Reshaping a minibinder against a PadR-like regulator

The starting design is a 68-residue minibinder that lays two helices against a bacterial transcriptional regulator of the PadR-like family. All structures and outcomes here are model-based predictions, untested by experiment.

Target sequence: MRGRRGRGCGGQFLFSGEMLIPSILIILKKKSIHGYSLIEDLESIGIDTSLLHPSIVYRTLRMMEMHGLVASDWNTEGTGPARRIYTITDTGKGFLREWCLKAKRDIEMMEKLIKEAEGGE

Starting design: NQKSKQIIEKLDEIQGHFEVVLAVARHDAKNNPSKESIEKAKRLERLYKKFLVFKPDIIAFLRKQEQQ

Predicted complex (target, then binder):
Amino acid sequence: MRGRRGRGCGGQFLFSGEMLIPSILIILKKKSIHGYSLIEDLESIGIDTSLLHPSIVYRTLRMMEMHGLVASDWNTEGTGPARRIYTITDTGKGFLREWCLKAKRDIEMMEKLIKEAEGGE
Amino acid sequence: NQKSKQIIEKLDEIQGHFEVVLAVARHDAKNNPSKESIEKAKRLERLYKKFLVFKPDIIAFLRKQEQQ
Repeated sequence: MRGRRGRGCGGQFLFSGEMLIPSILIILKKKSIHGYSLIEDLESIGIDTSLLHPSIVYRTLRMMEMHGLVASDWNTEGTGPARRIYTITDTGKGFLREWCLKAKRDIEMMEKLIKEAEGGE
Repeated sequence: NQKSKQIIEKLDEIQGHFEVVLAVARHDAKNNPSKESIEKAKRLERLYKKFLVFKPDIIAFLRKQEQQ
């Protein structure tokens, strides 16, 4: 798959590592998650995960924990084996807030560019 | 000009930001339906579709500005 993408027309790099981190934080702002369910959680909010390998997800969660964006703990509820639960931290909320401000500015710029392309001025 | 060059270089990142924002807006409209959430998702969806149609023209326009 990698290296076989077309040269550009219509090709979108939807989930580089840069988009995965804020997408995970958006989910975690709403609920705690198990790492094993994250791909399903991303799909449930309409995000295309077709190029996302599970190993990248686990590495990203670990990197986010090392940087203090998320915390993890063991959930031992019930009689089954303990499962790791991830939650967003205050640092992670701040990161997401700054990302949302940047995304808002980018969308406003996109509106402007479309108007200029439509009007030819 | 220099702003036009910078925008071209970041256009894929800008599109990626939009795609995440659109996905979240659609999810919000589905799970917390209101006049506001539904209209926001529809407005963002229309804007995104226009962007996809005009993306080649936007790139051509910005390249002209870069070379002046």

On the binder's first helix, Ile14, Phe18, Val20 and Val21 cover a largely nonpolar target surface that includes Met19, Trp99, Ile107 and Met110, while His17 hydrogen-bonds to the target's Asp106. On its second helix, Leu47, Phe51, Phe54 and Ile58 lie along the target helix running from Met110 to Glu118. Each mutant is built from, and compared with, the best design so far, called the working design.

Under leucine 47 to phenylalanine and leucine 62 to phenylalanine, the binder's predicted affinity moves downward. Both sit on the second helix. Residue 47 keeps the target's Glu111 but trades Ile114 for Lys115, and residue 62 loses the target's Leu113. The whole binder shifts, suggesting that the rings do not fit where the leucines did, though either could be responsible.

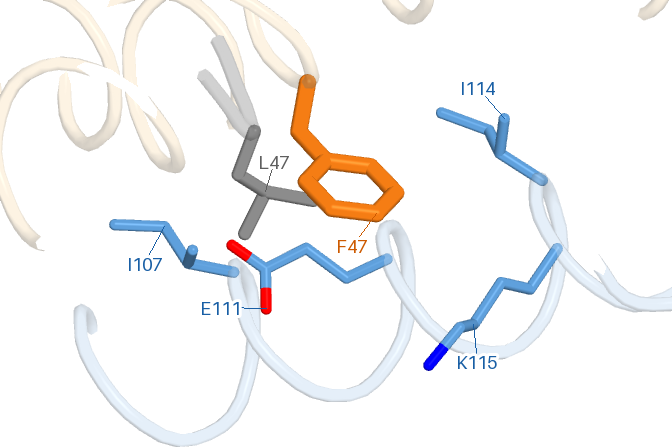
Leucine 47 to phenylalanine near the target's Glu111, Ile114 and Lys115, with the old side chain gray, the new one orange and target residues blue. These views use one predicted model apiece and draw its polar contacts as dashes; the text counts only contacts that most of the models share.

Here is what valine 20 to tryptophan and leucine 47 to tyrosine do in the model: they lower affinity sharply. The binder's Val20 lay against the target's Met19 and Trp99, and Leu47 against Glu111 and Ile114. The mutant cannot be placed reliably, so its contacts are unknown, but large rings may crowd either site.

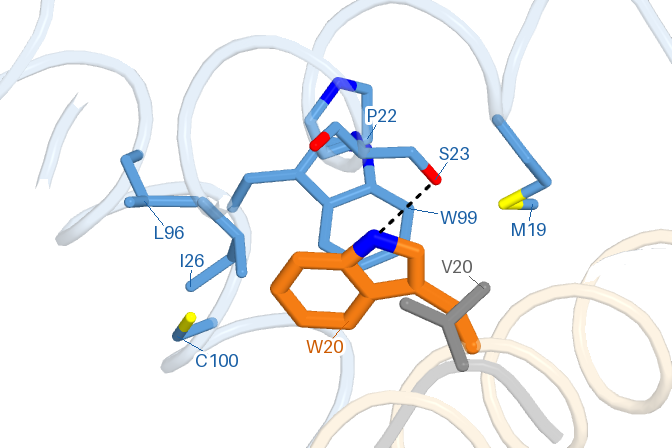
Valine 20 to tryptophan, with the target's Met19, Ile26 and Trp99.

Predicted binding after valine 20 to isoleucine and leucine 44 to tyrosine is on par with that of the working design. Ile20 preserves the contacts with the target's Met19 and Trp99, so a little extra bulk seems acceptable there. The binder's Leu44 only grazed the target's Ile107, and tyrosine finds no lasting partner. The starting sequence stays.

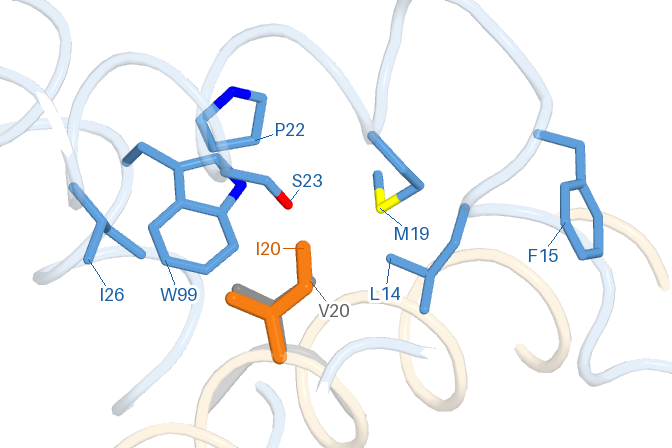
Valine 20 to isoleucine, with the target's Met19, Pro22 and Trp99.

Computed binding by the glutamine 67 to alanine mutant resembles that of the working design. Neither side chain holds onto the target from this spot near the binder's C-terminus, which probably explains the indifference. The substitution is not kept.

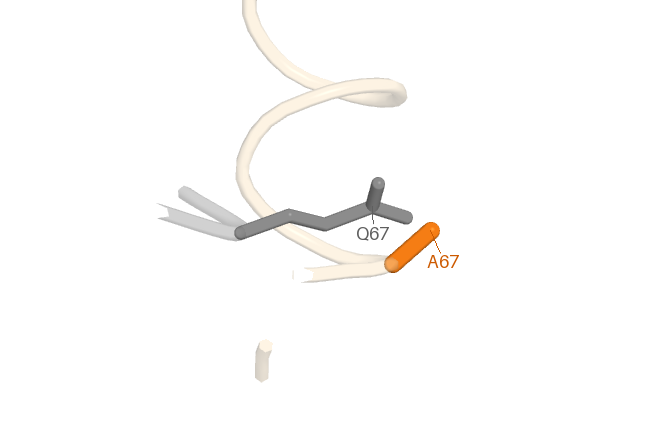
Glutamine 67 to alanine, with the old binder laid onto the new pose and no target residue near enough to draw.

Against the target, the form with alanine 23 to glutamate and leucine 44 to methionine is predicted to perform far worse than the working design. The old residues only brushed the target, at Ile45 and Ile107 respectively, and no dependable pose emerges. Since position 44 accepted tyrosine, suspicion falls on the glutamate, which would bring charge and bulk toward a nonpolar target loop.

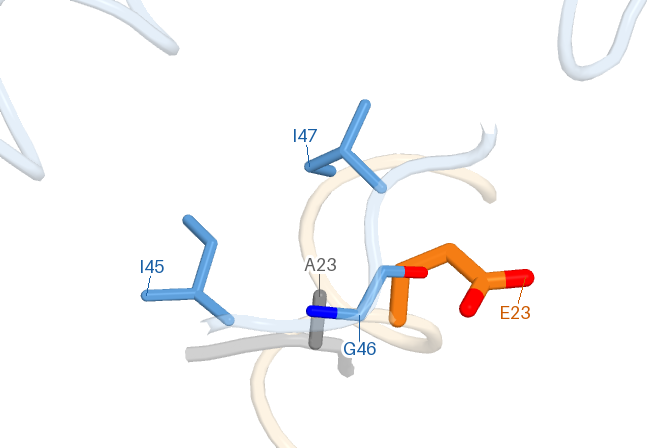
Alanine 23 to glutamate, with the target's Ile45, Gly46 and Ile47.

Under phenylalanine 51 to leucine, predicted affinity barely moves. Leucine still rests on the target's Met110, although the binder's Phe18 loses that contact. Position 51 apparently needs no aromatic ring to cover the methionine, but without a gain the phenylalanine stays.

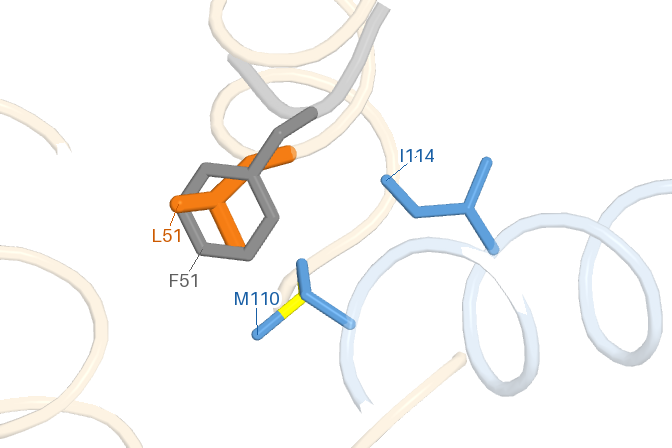
Phenylalanine 51 to leucine, with the target's Met110 and Ile114.

Glutamate 19 to leucine and histidine 27 to proline together keep the computed affinity about unchanged. Residue 19 goes from skimming the target's Gln12 to having no stable partner, while Pro27 touches the target's Ile45 as histidine did. Proline usually disturbs helices, but may be tolerated this late in the first one. Neither substitution is adopted.

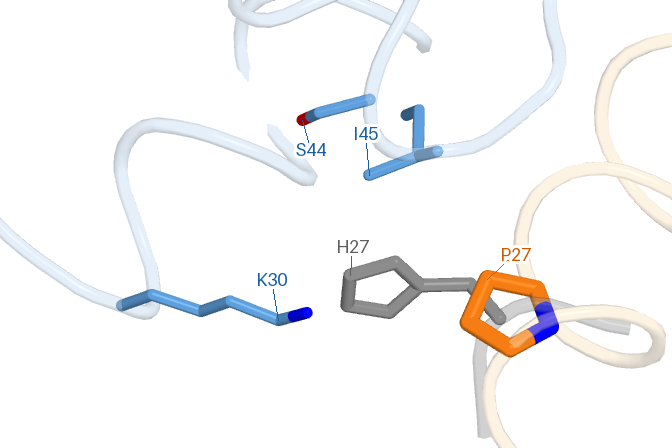
Histidine 27 to proline, with the target's Lys30, Ser44 and Ile45.

Modelled binding after glutamate 19 to leucine and lysine 50 to leucine is worse than that of the working design. The binder's Leu19 now reaches the target's Met19. Leu50 keeps lysine's contact with the target's Ile114 but cannot form its salt bridge to Glu118. Because Leu19 also appeared in a neutral mutant, the missing charge pair is the likelier cause.

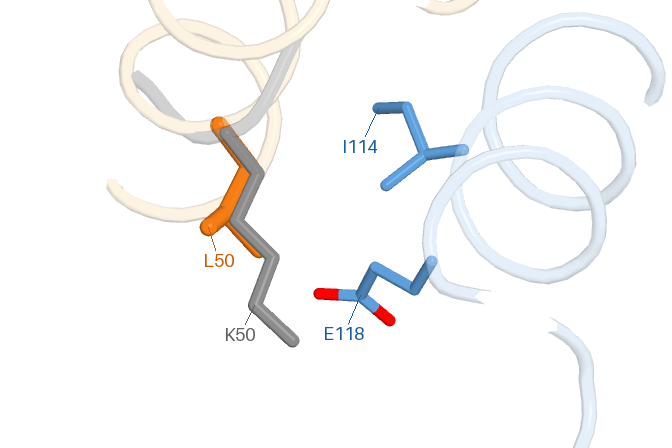
Lysine 50 to leucine, with the target's Ile114 and Glu118.

Binding by the mutant with valine 24 to leucine and aspartate 57 to tyrosine is expected to trail that of the working design. Leu24 meets the target's Ile26 just as valine did, and Tyr57 gives up a marginal touch on the target's Ala117. These small differences do not explain the decline.

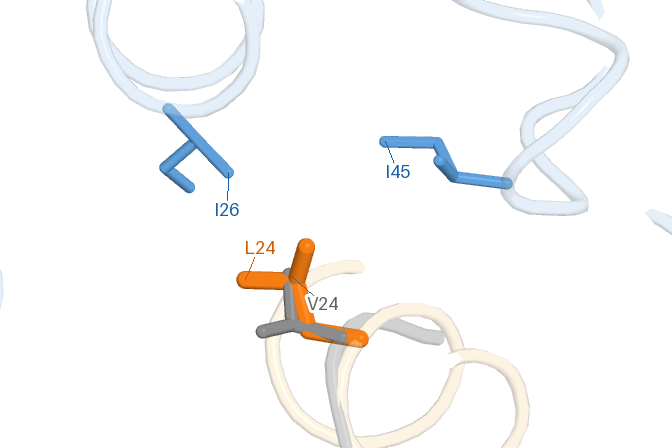
Valine 24 to leucine, with the target's Ile26 and Ile45.

Against the target, the isoleucine 58 to threonine form is predicted to perform better than the working design, and it takes over that role. Isoleucine lay on the target's Leu113 and Ile114, whereas the smaller, polar threonine makes no sustained contact. Elsewhere, the binder's Lys10 gains a salt bridge to the target's Asp106, and Phe54 reaches Met110 while leaving Glu118. The binder may settle more favorably, but similar contacts arose in mutants that did not improve, so the explanation is incomplete.

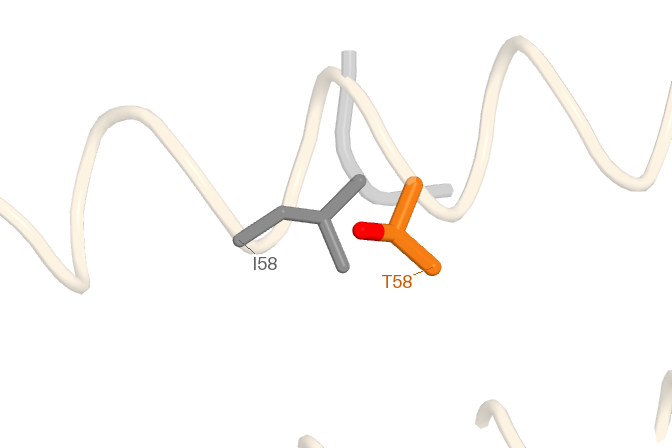
Isoleucine 58 to threonine, with the old binder laid onto the new pose and no target residue near enough to draw.

Under serine 37 to asparagine and glutamine 67 to alanine, predicted affinity moves upward, and both enter the working design. Neither second-helix position engages the target before or after, and the binder's Arg43 even loses a salt bridge to the target's Glu111, so contacts do not account for the gain. Ala67 alone was neutral in the starting design, which hints at Asn37 without proving it.

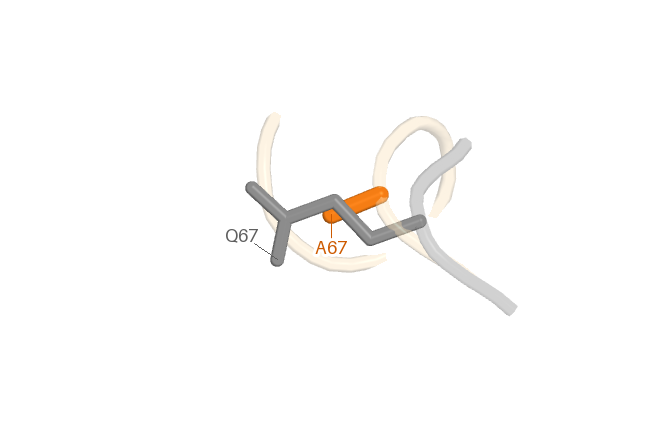
Glutamine 67 to alanine, with no target residue close enough to show.

Here is what histidine 27 to methionine and phenylalanine 54 to methionine do: they greatly lower the computed affinity. In the working design, His27 touches the target's Ile45 and hydrogen-bonds to the Ser44 backbone, while Phe54 spans the target's Met110, Ile114 and Ala117. The mutant has no trustworthy pose. Position 27 earlier tolerated proline, so losing the broad, rigid ring at 54 seems the likelier problem.

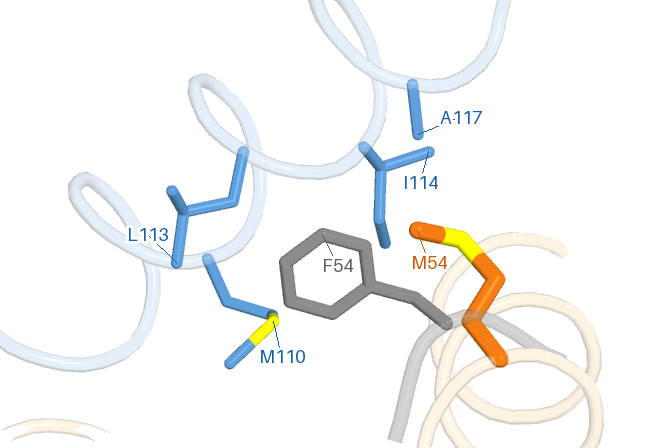
Phenylalanine 54 to methionine, with the target's Met110, Leu113, Ile114 and Ala117.

Predicted binding after leucine 11 to alanine and lysine 50 to proline is far worse than that of the working design. The model cannot settle on a placement. Alanine would shorten a side chain that leans on the target's Met110, and proline would remove the salt bridge to the target's Glu118 and could kink the binder's second helix. Either might suffice.

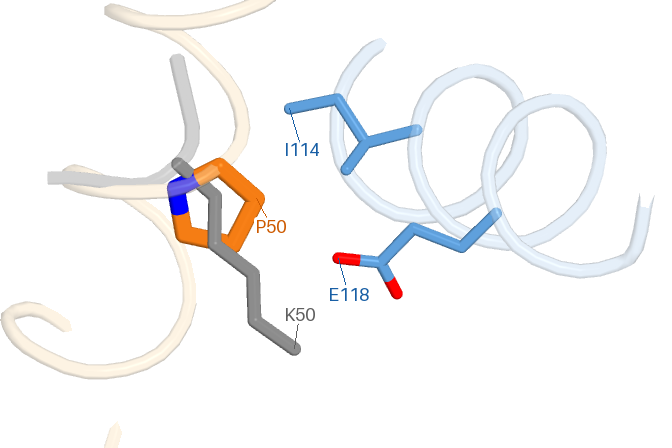
Lysine 50 to proline, with the mutant laid onto the earlier design's pose beside the target's Ile114 and Glu118.

Computed binding by the mutant with alanine 23 to phenylalanine and phenylalanine 54 to tryptophan falls far behind that of the working design. No credible pose remains. Ala23 sat against the target's Gly46, where there may be little room, and tryptophan may be too wide for Phe54's place among the target's Met110, Ile114 and Ala117. The two effects cannot be separated.

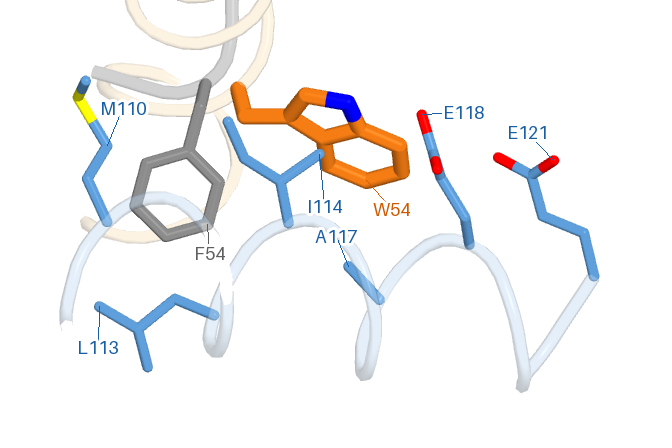
Phenylalanine 54 to tryptophan, with the target's Met110, Leu113, Ile114 and Ala117.

Against the target, the form with glycine 16 to leucine and histidine 17 to phenylalanine is expected to perform far worse than the working design. Its position on the target is uncertain. The binder's Gly16 lay just within reach of the target's Met19, where leucine might crowd, and phenylalanine cannot replace His17's hydrogen bond to the target's Asp106.

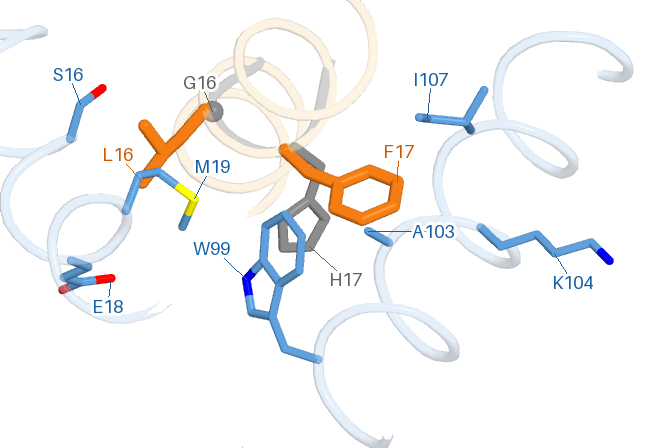
Glycine 16 to leucine and histidine 17 to phenylalanine, with the mutant laid onto the earlier design's pose near the target's Met19, Trp99 and Ala103.

Under lysine 10 to glycine and leucine 11 to glutamate, predicted affinity drops steeply. Lys10's salt bridge to the target's Asp106 and Leu11's contact with the target's Met110 both disappear, and neither new residue finds a partner. Glycine may also weaken the first helix, while glutamate is a poor match for a nonpolar surface.

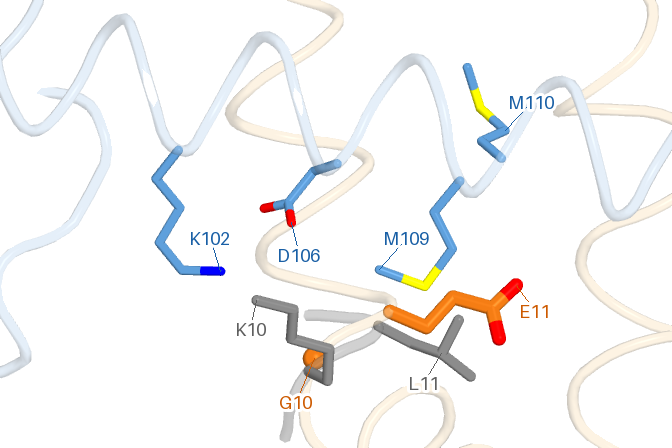
Lysine 10 to glycine and leucine 11 to glutamate, with the target's Lys102, Asp106 and Met110.

Lysine 10 to arginine and histidine 17 to lysine raise the modelled affinity, and both are carried forward. Arg10 keeps the salt bridge to the target's Asp106 without lysine's close approach to the like-charged Lys102. Lys17 still lies along the target's Met19, Trp99 and Ala103, and replaces histidine's hydrogen bond to Asp106 with a salt bridge. Better charge matching plausibly outweighs the lost pairing of the binder's Glu13 with the target's Lys102, though neither substitution can be credited alone.

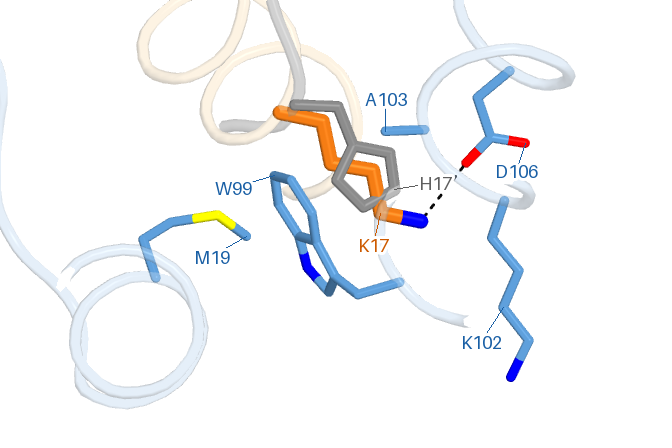
Histidine 17 to lysine, with the target's Met19, Trp99, Ala103 and Asp106.

That mutant is the best design overall, carrying Arg10, Lys17, Asn37, Thr58 and Ala67. It is predicted to bind far better than the starting design, with a confidently modelled interface.

Final design: NQKSKQIIERLDEIQGKFEVVLAVARHDAKNNPSKENIEKAKRLERLYKKFLVFKPDTIAFLRKQEAQ

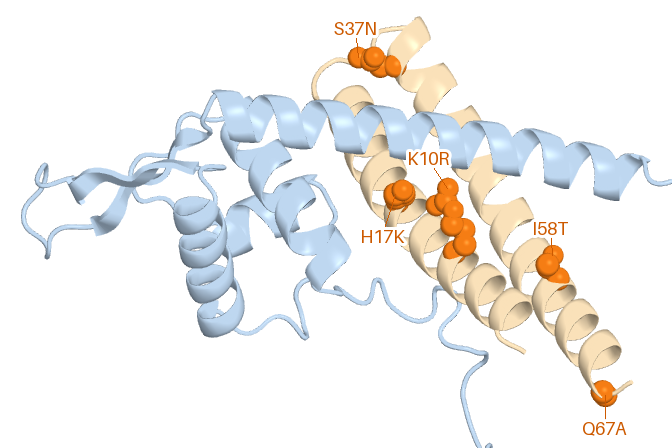
The final complex, with the target pale blue, the binder pale orange and side chains that differ from the start as orange spheres.

For this target, the predictions favor a nonpolar core flanked by positive charges. Binder positions 10 and 17 do best with long, basic side chains reaching the target's Asp106, and lysine at 50 suits the target's Glu118. The binder's Leu11, Ile14, Phe18 and Val21 cover the target's Met110 and Ile107. Valine or isoleucine at 20 fits against the target's Met19 and Trp99, while phenylalanine or leucine at 51 and phenylalanine at 54 suit the patch around its Met110 and Ile114. At binder position 58, threonine is preferred to isoleucine despite touching less.

The predictions argue against bulk at binder positions 16 and 23, aromatic rings at 20 and 47, replacing Leu11 or Phe54, and removing the side chains that pair with the target's Asp106 and Glu118. Those cautions all come from paired substitutions, so they mark likely risks rather than isolated causes.